# Editing a nanobody against a CDGSH zinc finger protein

The target is an iron-binding zinc finger CDGSH type domain-containing protein from Actinomycetes.

Target sequence: MSEQPEAAVVIKVVDNGPYQVKGPVRVVDHDNNAFDLGPGRTQLLCRCGRSARKPFCDGSHTRTGFAATDRATKPDSDDSAT

Starting nanobody, numbered sequentially along the chain: QVQLVESGGGLVQAGGSLRLSCAASGRISRIFQMGWFRQAPGKEREFVAVVLWSDGRTDYAHSVKGRFTISRDNAKNTVYLQMNSLKPEDTAVYYCAVEAFDYDDNFRAYWGQGTQVTVSS

The two are predicted to dock like this:
């Protein structure tokens, strides 16, 4: 497959932790009102579902023992059904 | 590279107190949270307490609430655990942990080597 152009915003799925969003973004609520993101270009978004400050990570993944180590690549098994 | 140095462990009688400290040093851009875990012999490592660096919000394992207090010194990248009313069940190796951004803006977890706390009856 050809490689896609590099995105202006990258979301890193951190092992056992939050989504780390790198780059310029807006985060809006249901009514499209923007959250104040502060001065940085990186945000941590809740992945574990337990943050008291949703949509932002508040570190609850540590207290709750959240475990997730998902990878975008499969082991190279060549065992595709199609 | 990042180093976490725990100190303050030791032997204490039940009902006594100890204060642990942990200083983070090395290539850390900013700390997100620091905290303490513990592991007793034959048991899995368990969460003890954590402090969020941005606003000082704390959280505790149920088994230590009311007896342990976590605090921080932002200027020294240091976290403390005041352990009061200690019980033999608190006997464990206590590990400091930090989640932080490195200079490449990668969010990572780092762990200390641990300090032994032994509570005799």
């Amino acid at each position: 497959m050809s490689e896609q152009p590099e995105a202006a915003v990258v979301i890193k799925v951190v092992d056992n932790g939050p989504y780390q969003v790198k780059g310029p973004v807006r985060v809006v609520d249901h009514d499209n009102n923007a959250f104040d993101l502060g001065p940085g270009r990186t945000q941590l978004l809740c992945r574990c579902g337990r943050s008291a400050r949703k949509p932002f990570c508040d570190g609850s993944h540590t207290r709750t023992g959240f475990a997730a180590t998902d990878r975008a690549t499969k082991p190279d098994s060549d065992d595709s059904a199609t | 590279q990042v180093q976490l140095v725990e100190s303050g462990g030791g032997l204490v009688q039940a009902g006594g107190s100890l204060r642990l400290s942990c200083a983070a040093s090395g290539r850390i851009s900013r700390i997100f949270q620091m905290g303490w875990f513990r592991q007793a012999p034959g048991k899995e490592r368990e969460f003890v307490a954590v402090v969020l660096w941005s606003d000082g919000r704390t959280d505790y394992a149920h088994s230590v609430k009311g007896r342990f207090t976590i605090s921080r010194d932002n200027a020294k990248n240091t976290v403390y655990l005041q352990m009061n009313s200690l019980k033999p069940e608190d006997t464990a190796v206590y590990y400091c942990a930090v989640e932080a951004f490195d200079y490449d803006d990668n969010f990572r977890a780092y762990w200390g080597q641990g300090t032994q706390v032994t509570v005799s009856s």

All structures and binding changes here are computed predictions, not measurements.

## Step 1: N106L

N106, in the binder's CDR3, hydrogen-bonds to target K22. Replacing it with leucine is predicted to destabilize the complex, so the starting design remains the current lead. Leucine only grazes target K12 and Q20. Its hydrocarbon side chain cannot accept a hydrogen bond, which probably makes it a poor neighbor for these polar residues.

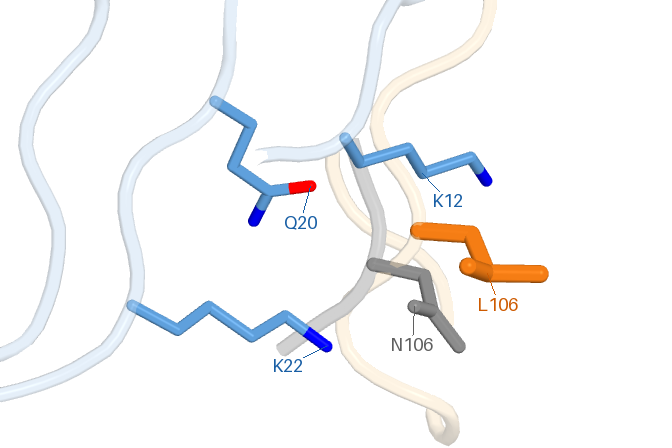
N106L beside target K12, Q20 and K22, with the old side chain in gray, the new one in orange and the target's residues in blue. Throughout, dashed lines are the polar contacts of just the one model drawn; only those that persist from model to model count as bonds in the text.

## Step 2: E99L

Binder E99, also in CDR3, lies against target H61 and hydrogen-bonds to it. With leucine here, the predicted effect is negative and the edit is dropped. L99 makes only glancing contact with target G59, H61 and T62, while binder F32 and Q33 lose their contacts with target G59. Removing the polar link to H61 seems to unsettle the neighboring loop too.

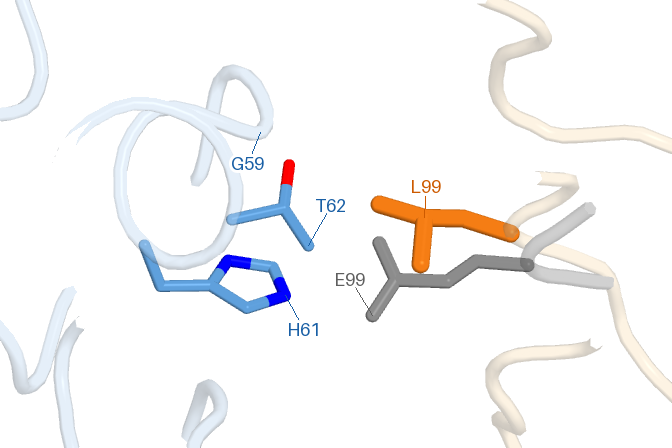
E99L with target G59, H61 and T62.

## Step 3: N106R

Arginine now replaces the binder asparagine that bonds to target K22. The change is predicted to destabilize the complex and is not kept. R106 brushes target Q20, and the bond to K22 is gone. A positive side chain is likely unwelcome near the target's lysines, K12 and K22.

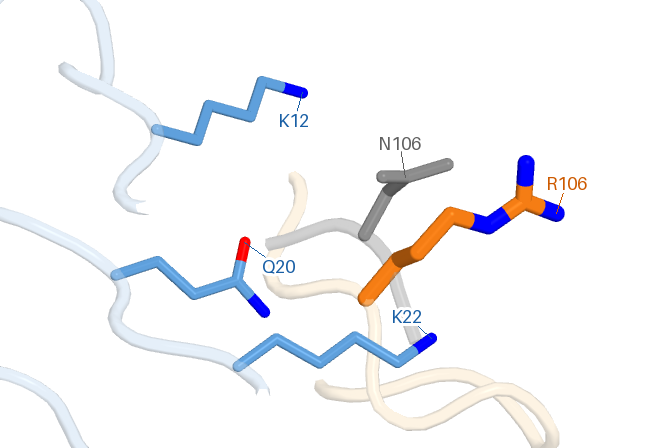
N106R with target K12, Q20 and K22.

## Step 4: F32N

F32, in the binder's CDR1, rests against target L44, C57, D58 and G59. Asparagine in its place has a strongly negative predicted effect, and the current lead stands. The variant cannot be placed reliably on the target, so there are no new contacts to read. A small amide presumably cannot replace the broad nonpolar face of the ring.

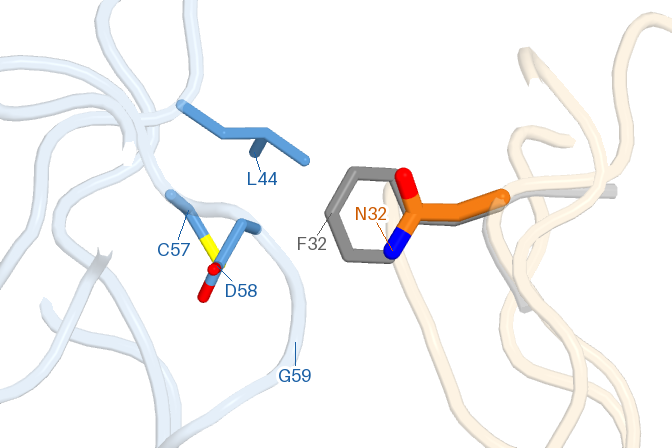
F32N with target L44, C57, D58 and G59.

## Step 5: D105H/F107G

In CDR3, binder D105 touches target T42, and F107 covers target V14, P18 and L44. Both hydrogen-bond to target Q20 through the backbone. The pair of edits is predicted to destabilize the complex greatly and is discarded. No trustworthy binding arrangement emerges. Glycine strips the ring from a hydrophobic patch, a plausible cause, but the histidine's share cannot be separated out.

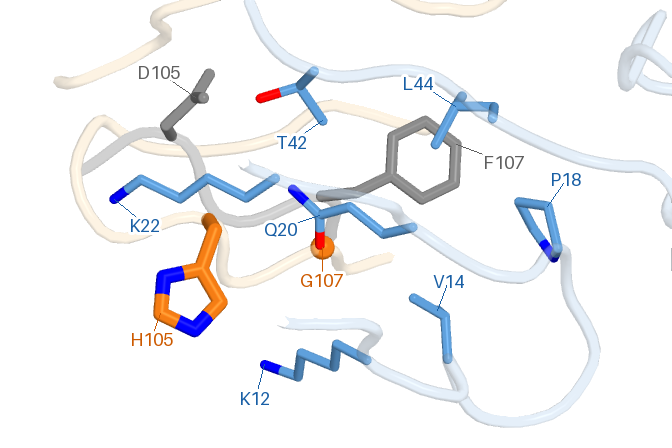
D105H/F107G with target K12, V14, P18, Q20, K22, T42 and L44.

## Step 6: F101W

Binder F101, another CDR3 ring, sits against target T42 and L44. With tryptophan, the predicted effect is about neutral, so the current lead keeps phenylalanine. W101 stays on L44 and forms a hydrogen bond to T42. The site apparently has room for a larger ring, though an added hydrogen bond need not bring a net gain.

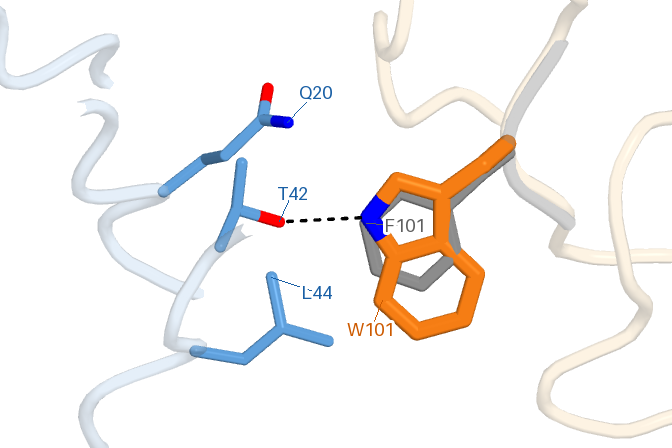
F101W with target Q20, T42 and L44.

## Step 7: D59G/N106D

Binder D59, in CDR2, lies against target R63 and forms a salt bridge with it, while binder N106 hydrogen-bonds to target K22. Together, the edits are predicted to stabilize the complex, and this variant becomes the current lead.

The new glycine has no lasting contact with the target. D106 forms a salt bridge with K22 and a hydrogen bond to target Q20, and binder D105 trades its backbone bond to Q20 for a bond to target T42. Placing an acid beside lysine is an appealing explanation, but neither edit is tested alone.

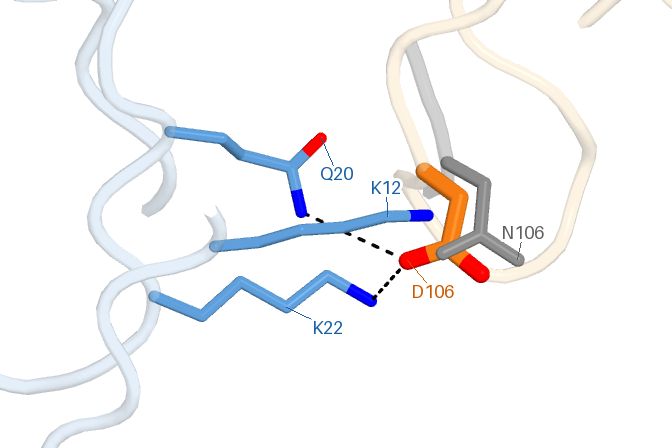
N106D with target K12, Q20 and K22.

## Step 8: Q33L/E99R

Binder Q33, in CDR1, lies against target G59 and hydrogen-bonds to its backbone and to target T62. Binder E99 bonds to target H61. The predicted effect of changing both is large and negative, and neither edit is kept.

L33 still touches G59 and T62 but loses the hydrogen bonds, while R99 keeps a bond to H61. Binder F32 and F47 also slip away from target G59 and T62, respectively. The lost glutamine bonds, the charge reversal or both could be responsible.

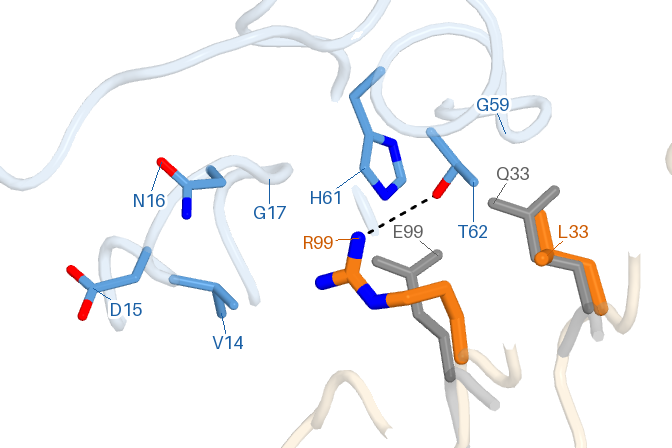
Q33L/E99R with target V14, D15, N16, G17, G59, H61 and T62.

## Step 9: F32Y

This edit adds a hydroxyl to the binder ring that rests on target L44 and the C57 to G59 loop. It is predicted to destabilize the complex, so F32 stays. Tyrosine keeps contact with L44 and C57 and hydrogen-bonds to the backbone of C57 and G59, but no longer nestles against D58 and G59. The new bonds may not repay the lost packing and the cost of taking a hydroxyl out of water.

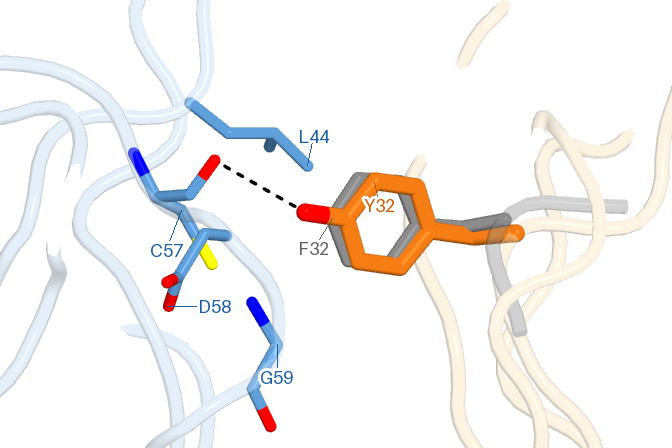
F32Y with target L44, C57, D58 and G59.

## Step 10: F101I/D106Y

Binder F101 contacts target T42 and L44, and binder D106 bonds to target Q20 and pairs with K22. For this combination the predicted effect is negative, leaving the current lead unchanged. I101 only skims Q20 and T42. Y106 lies along target K12 and K22 without a salt bridge, and binder D105 gains contacts with Q20 and K22 while losing its bond to T42. Either the lost ring at 101 or the lost charge at 106 could explain the result.

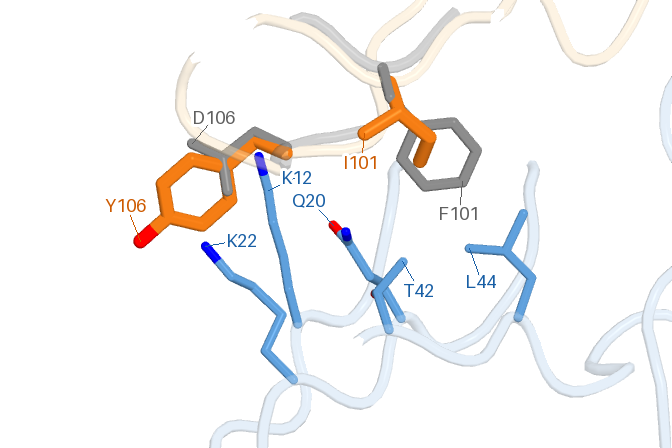
F101I/D106Y with target K12, Q20, K22, T42 and L44.

## Step 11: G59F

The binder's G59, introduced in step 7, has no persistent partner on the target. Phenylalanine here is predicted to stabilize the complex and joins the current lead. Its ring settles against target R63, probably because arginine offers both a flat charged group and a hydrocarbon stem for an aromatic face to cover.

Other contacts shift as well. Binder D106 gains a salt bridge to target K12 and gives up its bond to Q20, binder D105 regains its backbone bond to Q20, and the framework residues F37 and F47 lose touch with target T62.

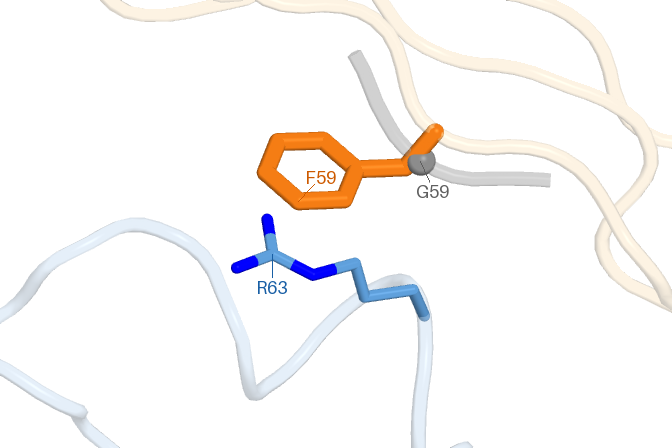
G59F in the binder with target R63.

## Step 12: E99Q

Binder E99, which bonds to and lies against target H61, becomes an amide of nearly the same shape. The predicted effect is negative, and glutamate is retained. Q99 hydrogen-bonds to both H61 and T62 but no longer sits as closely against the histidine, and binder D106 loses its salt bridge to target K12. Hydrogen bonding alone appears insufficient, suggesting that the negative charge matters.

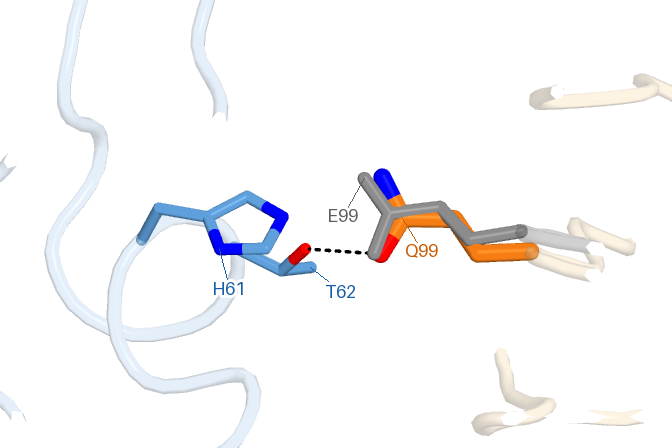
E99Q with target H61 and T62.

## Step 13: F107S

Binder F107 covers target V14, P18 and L44 and bonds to Q20 through its backbone. Serine is predicted to destabilize the complex severely and is rejected. The backbone bond survives, but the hydrophobic contacts vanish, and binder D105 and D106 lose their links to target Q20 and K12, respectively. This single edit points to the ring as an anchor for this stretch of CDR3.

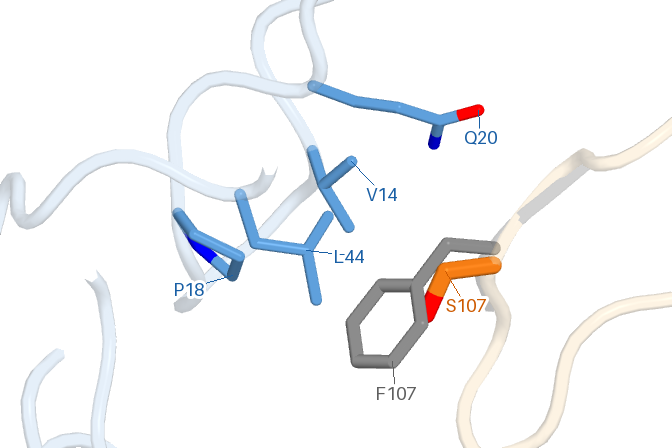
F107S with target V14, P18, Q20 and L44.

## Step 14: E99Y

Tyrosine takes the place of the binder glutamate paired with target H61. This is predicted to destabilize the complex, and the current lead holds. Y99 leans on target T62 with no bond to H61, and binder Q33 loses its grip on target G59. As with leucine and glutamine, a neutral residue seems unable to stand in for the acid, and the ring may also crowd its neighbors.

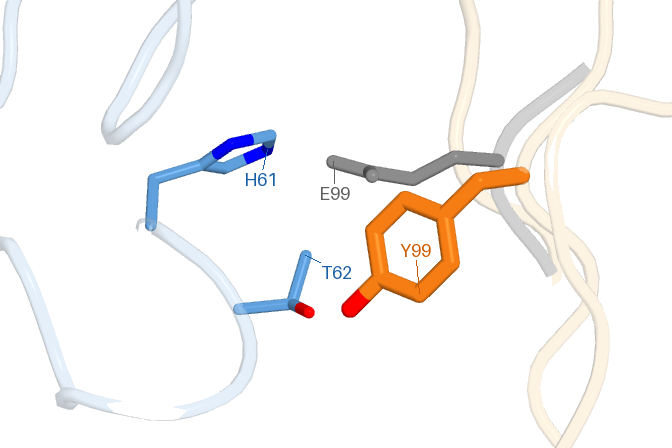
E99Y with target H61 and T62.

## Step 15: F32W/F107Y

Binder F32 sits on target L44 and the C57 to G59 loop, and binder F107 on target V14, P18 and L44. Enlarging both rings has a strongly negative predicted effect, so both phenylalanines remain. W32 touches only L44, whereas Y107 keeps the old contacts and adds a hydrogen bond to target H61. The contacts cast more suspicion on tryptophan, but the pair cannot establish that tyrosine at 107 is harmless.

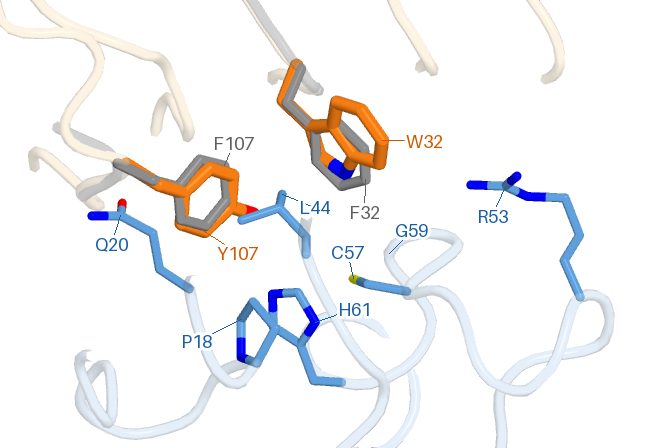
F32W/F107Y with target P18, Q20, L44, R53, C57, G59 and H61.

## Step 16: F101Y

A hydroxyl is added to the binder ring that contacts target T42 and L44. The predicted effect is positive, and Y101 enters the current lead. It touches the same target residues as before. Elsewhere, binder F37 returns to target T62 and binder D106 lies closer along target K12, while binder D104 loses a backbone bond to target K22. These contacts do not clearly explain the gain, though a subtle reseating of CDR3 is possible.

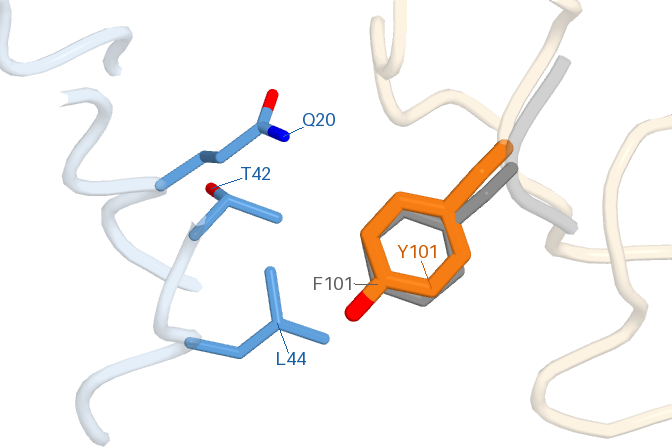
F101Y with target Q20, T42 and L44.

## Step 17: F32R/F107K

Binder F32 lies on target L44 and the C57 to G59 loop. Binder F107 now contacts target V14, P18, Q20 and L44, with backbone bonds to K12 and Q20. Swapping both rings for positive side chains is predicted to destabilize the complex greatly, and the variant is set aside. Its position on the target is too uncertain to assign contacts. Flexible, charged chains are probably poor substitutes on this largely nonpolar surface, though their separate costs are unknown.

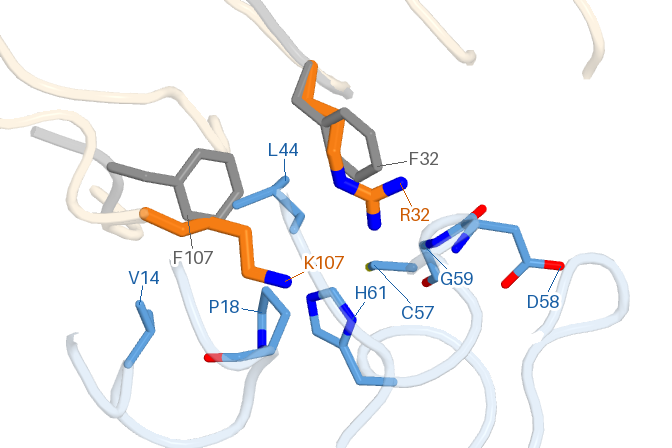
F32R/F107K laid onto the earlier design's pose, with target V14, P18, L44, C57, D58, G59 and H61.

## Step 18: F59Y

Binder F59 rests against target R63. Tyrosine is predicted to leave the stability of the complex essentially unchanged, so F59 stays in the current lead. Y59 makes the same contact, suggesting that the ring does the work and the hydroxyl adds little.

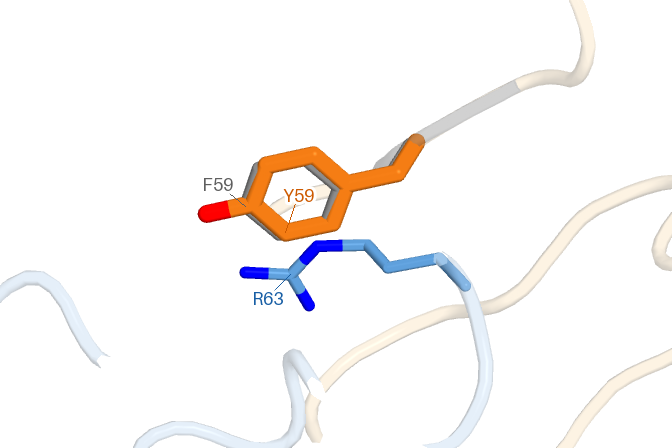
F59Y with target R63.

## Step 19: F107I

Isoleucine replaces the binder ring that spans target V14, P18, Q20 and L44 and whose backbone bonds to K12 and Q20. The predicted effect is large and negative, and the edit is not adopted. I107 keeps V14, L44 and the backbone bond to Q20, but loses P18 and the bond to K12. Binder D106 also parts from K12. Being hydrophobic is apparently not enough: the site seems to need the reach and flat shape of phenylalanine.

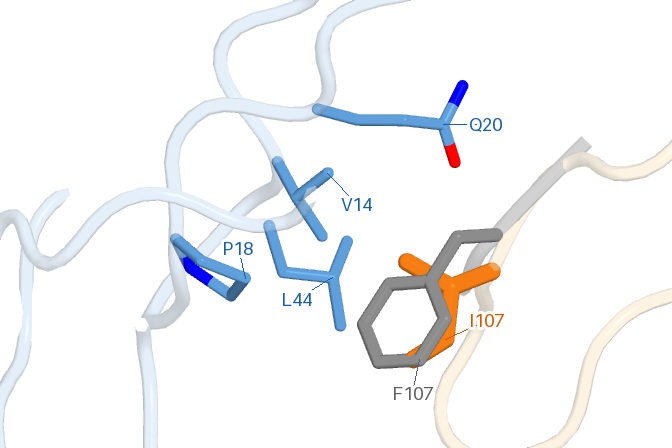
F107I with target V14, P18, Q20 and L44.

## The final design

The best design overall is the one from step 16, which differs from the start by D59F/F101Y/N106D. It is predicted to form a far more stable complex than the starting nanobody, and its interface is modelled with confidence.

Final sequence: QVQLVESGGGLVQAGGSLRLSCAASGRISRIFQMGWFRQAPGKEREFVAVVLWSDGRTFYAHSVKGRFTISRDNAKNTVYLQMNSLKPEDTAVYYCAVEAYDYDDDFRAYWGQGTQVTVSS

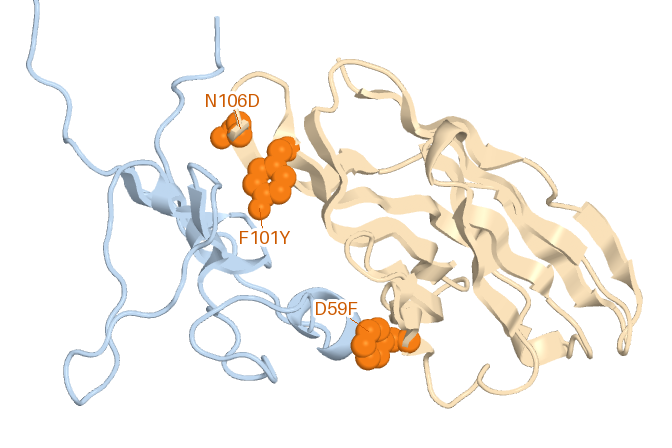
The whole final complex, with the target in pale blue, the binder in pale orange and the side chains that differ from the start as orange spheres.

## What this target wants from a binder

The predictions favor an aromatic core around target L44. Binder F107 covers the patch formed with V14 and P18, and binder F32 fits against the C57 to G59 loop. Phenylalanine is preferred at both positions: smaller replacements are costly, and even an added hydroxyl is unfavorable at 32. Binder position 101, over target T42 and L44, is more accommodating, with tyrosine favored and tryptophan about equal to phenylalanine.

Around this core, the predictions favor acids. Binder E99 outperforms each replacement tested beside target H61. Binder D106 pairs with target K12 and K22, although its benefit is seen only together with another edit, and leucine and arginine are both unfavorable there. Binder D105, which pairs with target R41 in the final model, and Q33, which bonds to target G59 and T62, are reasonable to keep, but neither is tested alone.

At binder position 59, the predictions favor phenylalanine or tyrosine against target R63, alongside the framework rings F37 and F47 that meet target T62. Throughout, they argue against giving up close aromatic packing or a well-placed charge merely to add hydrogen bonds.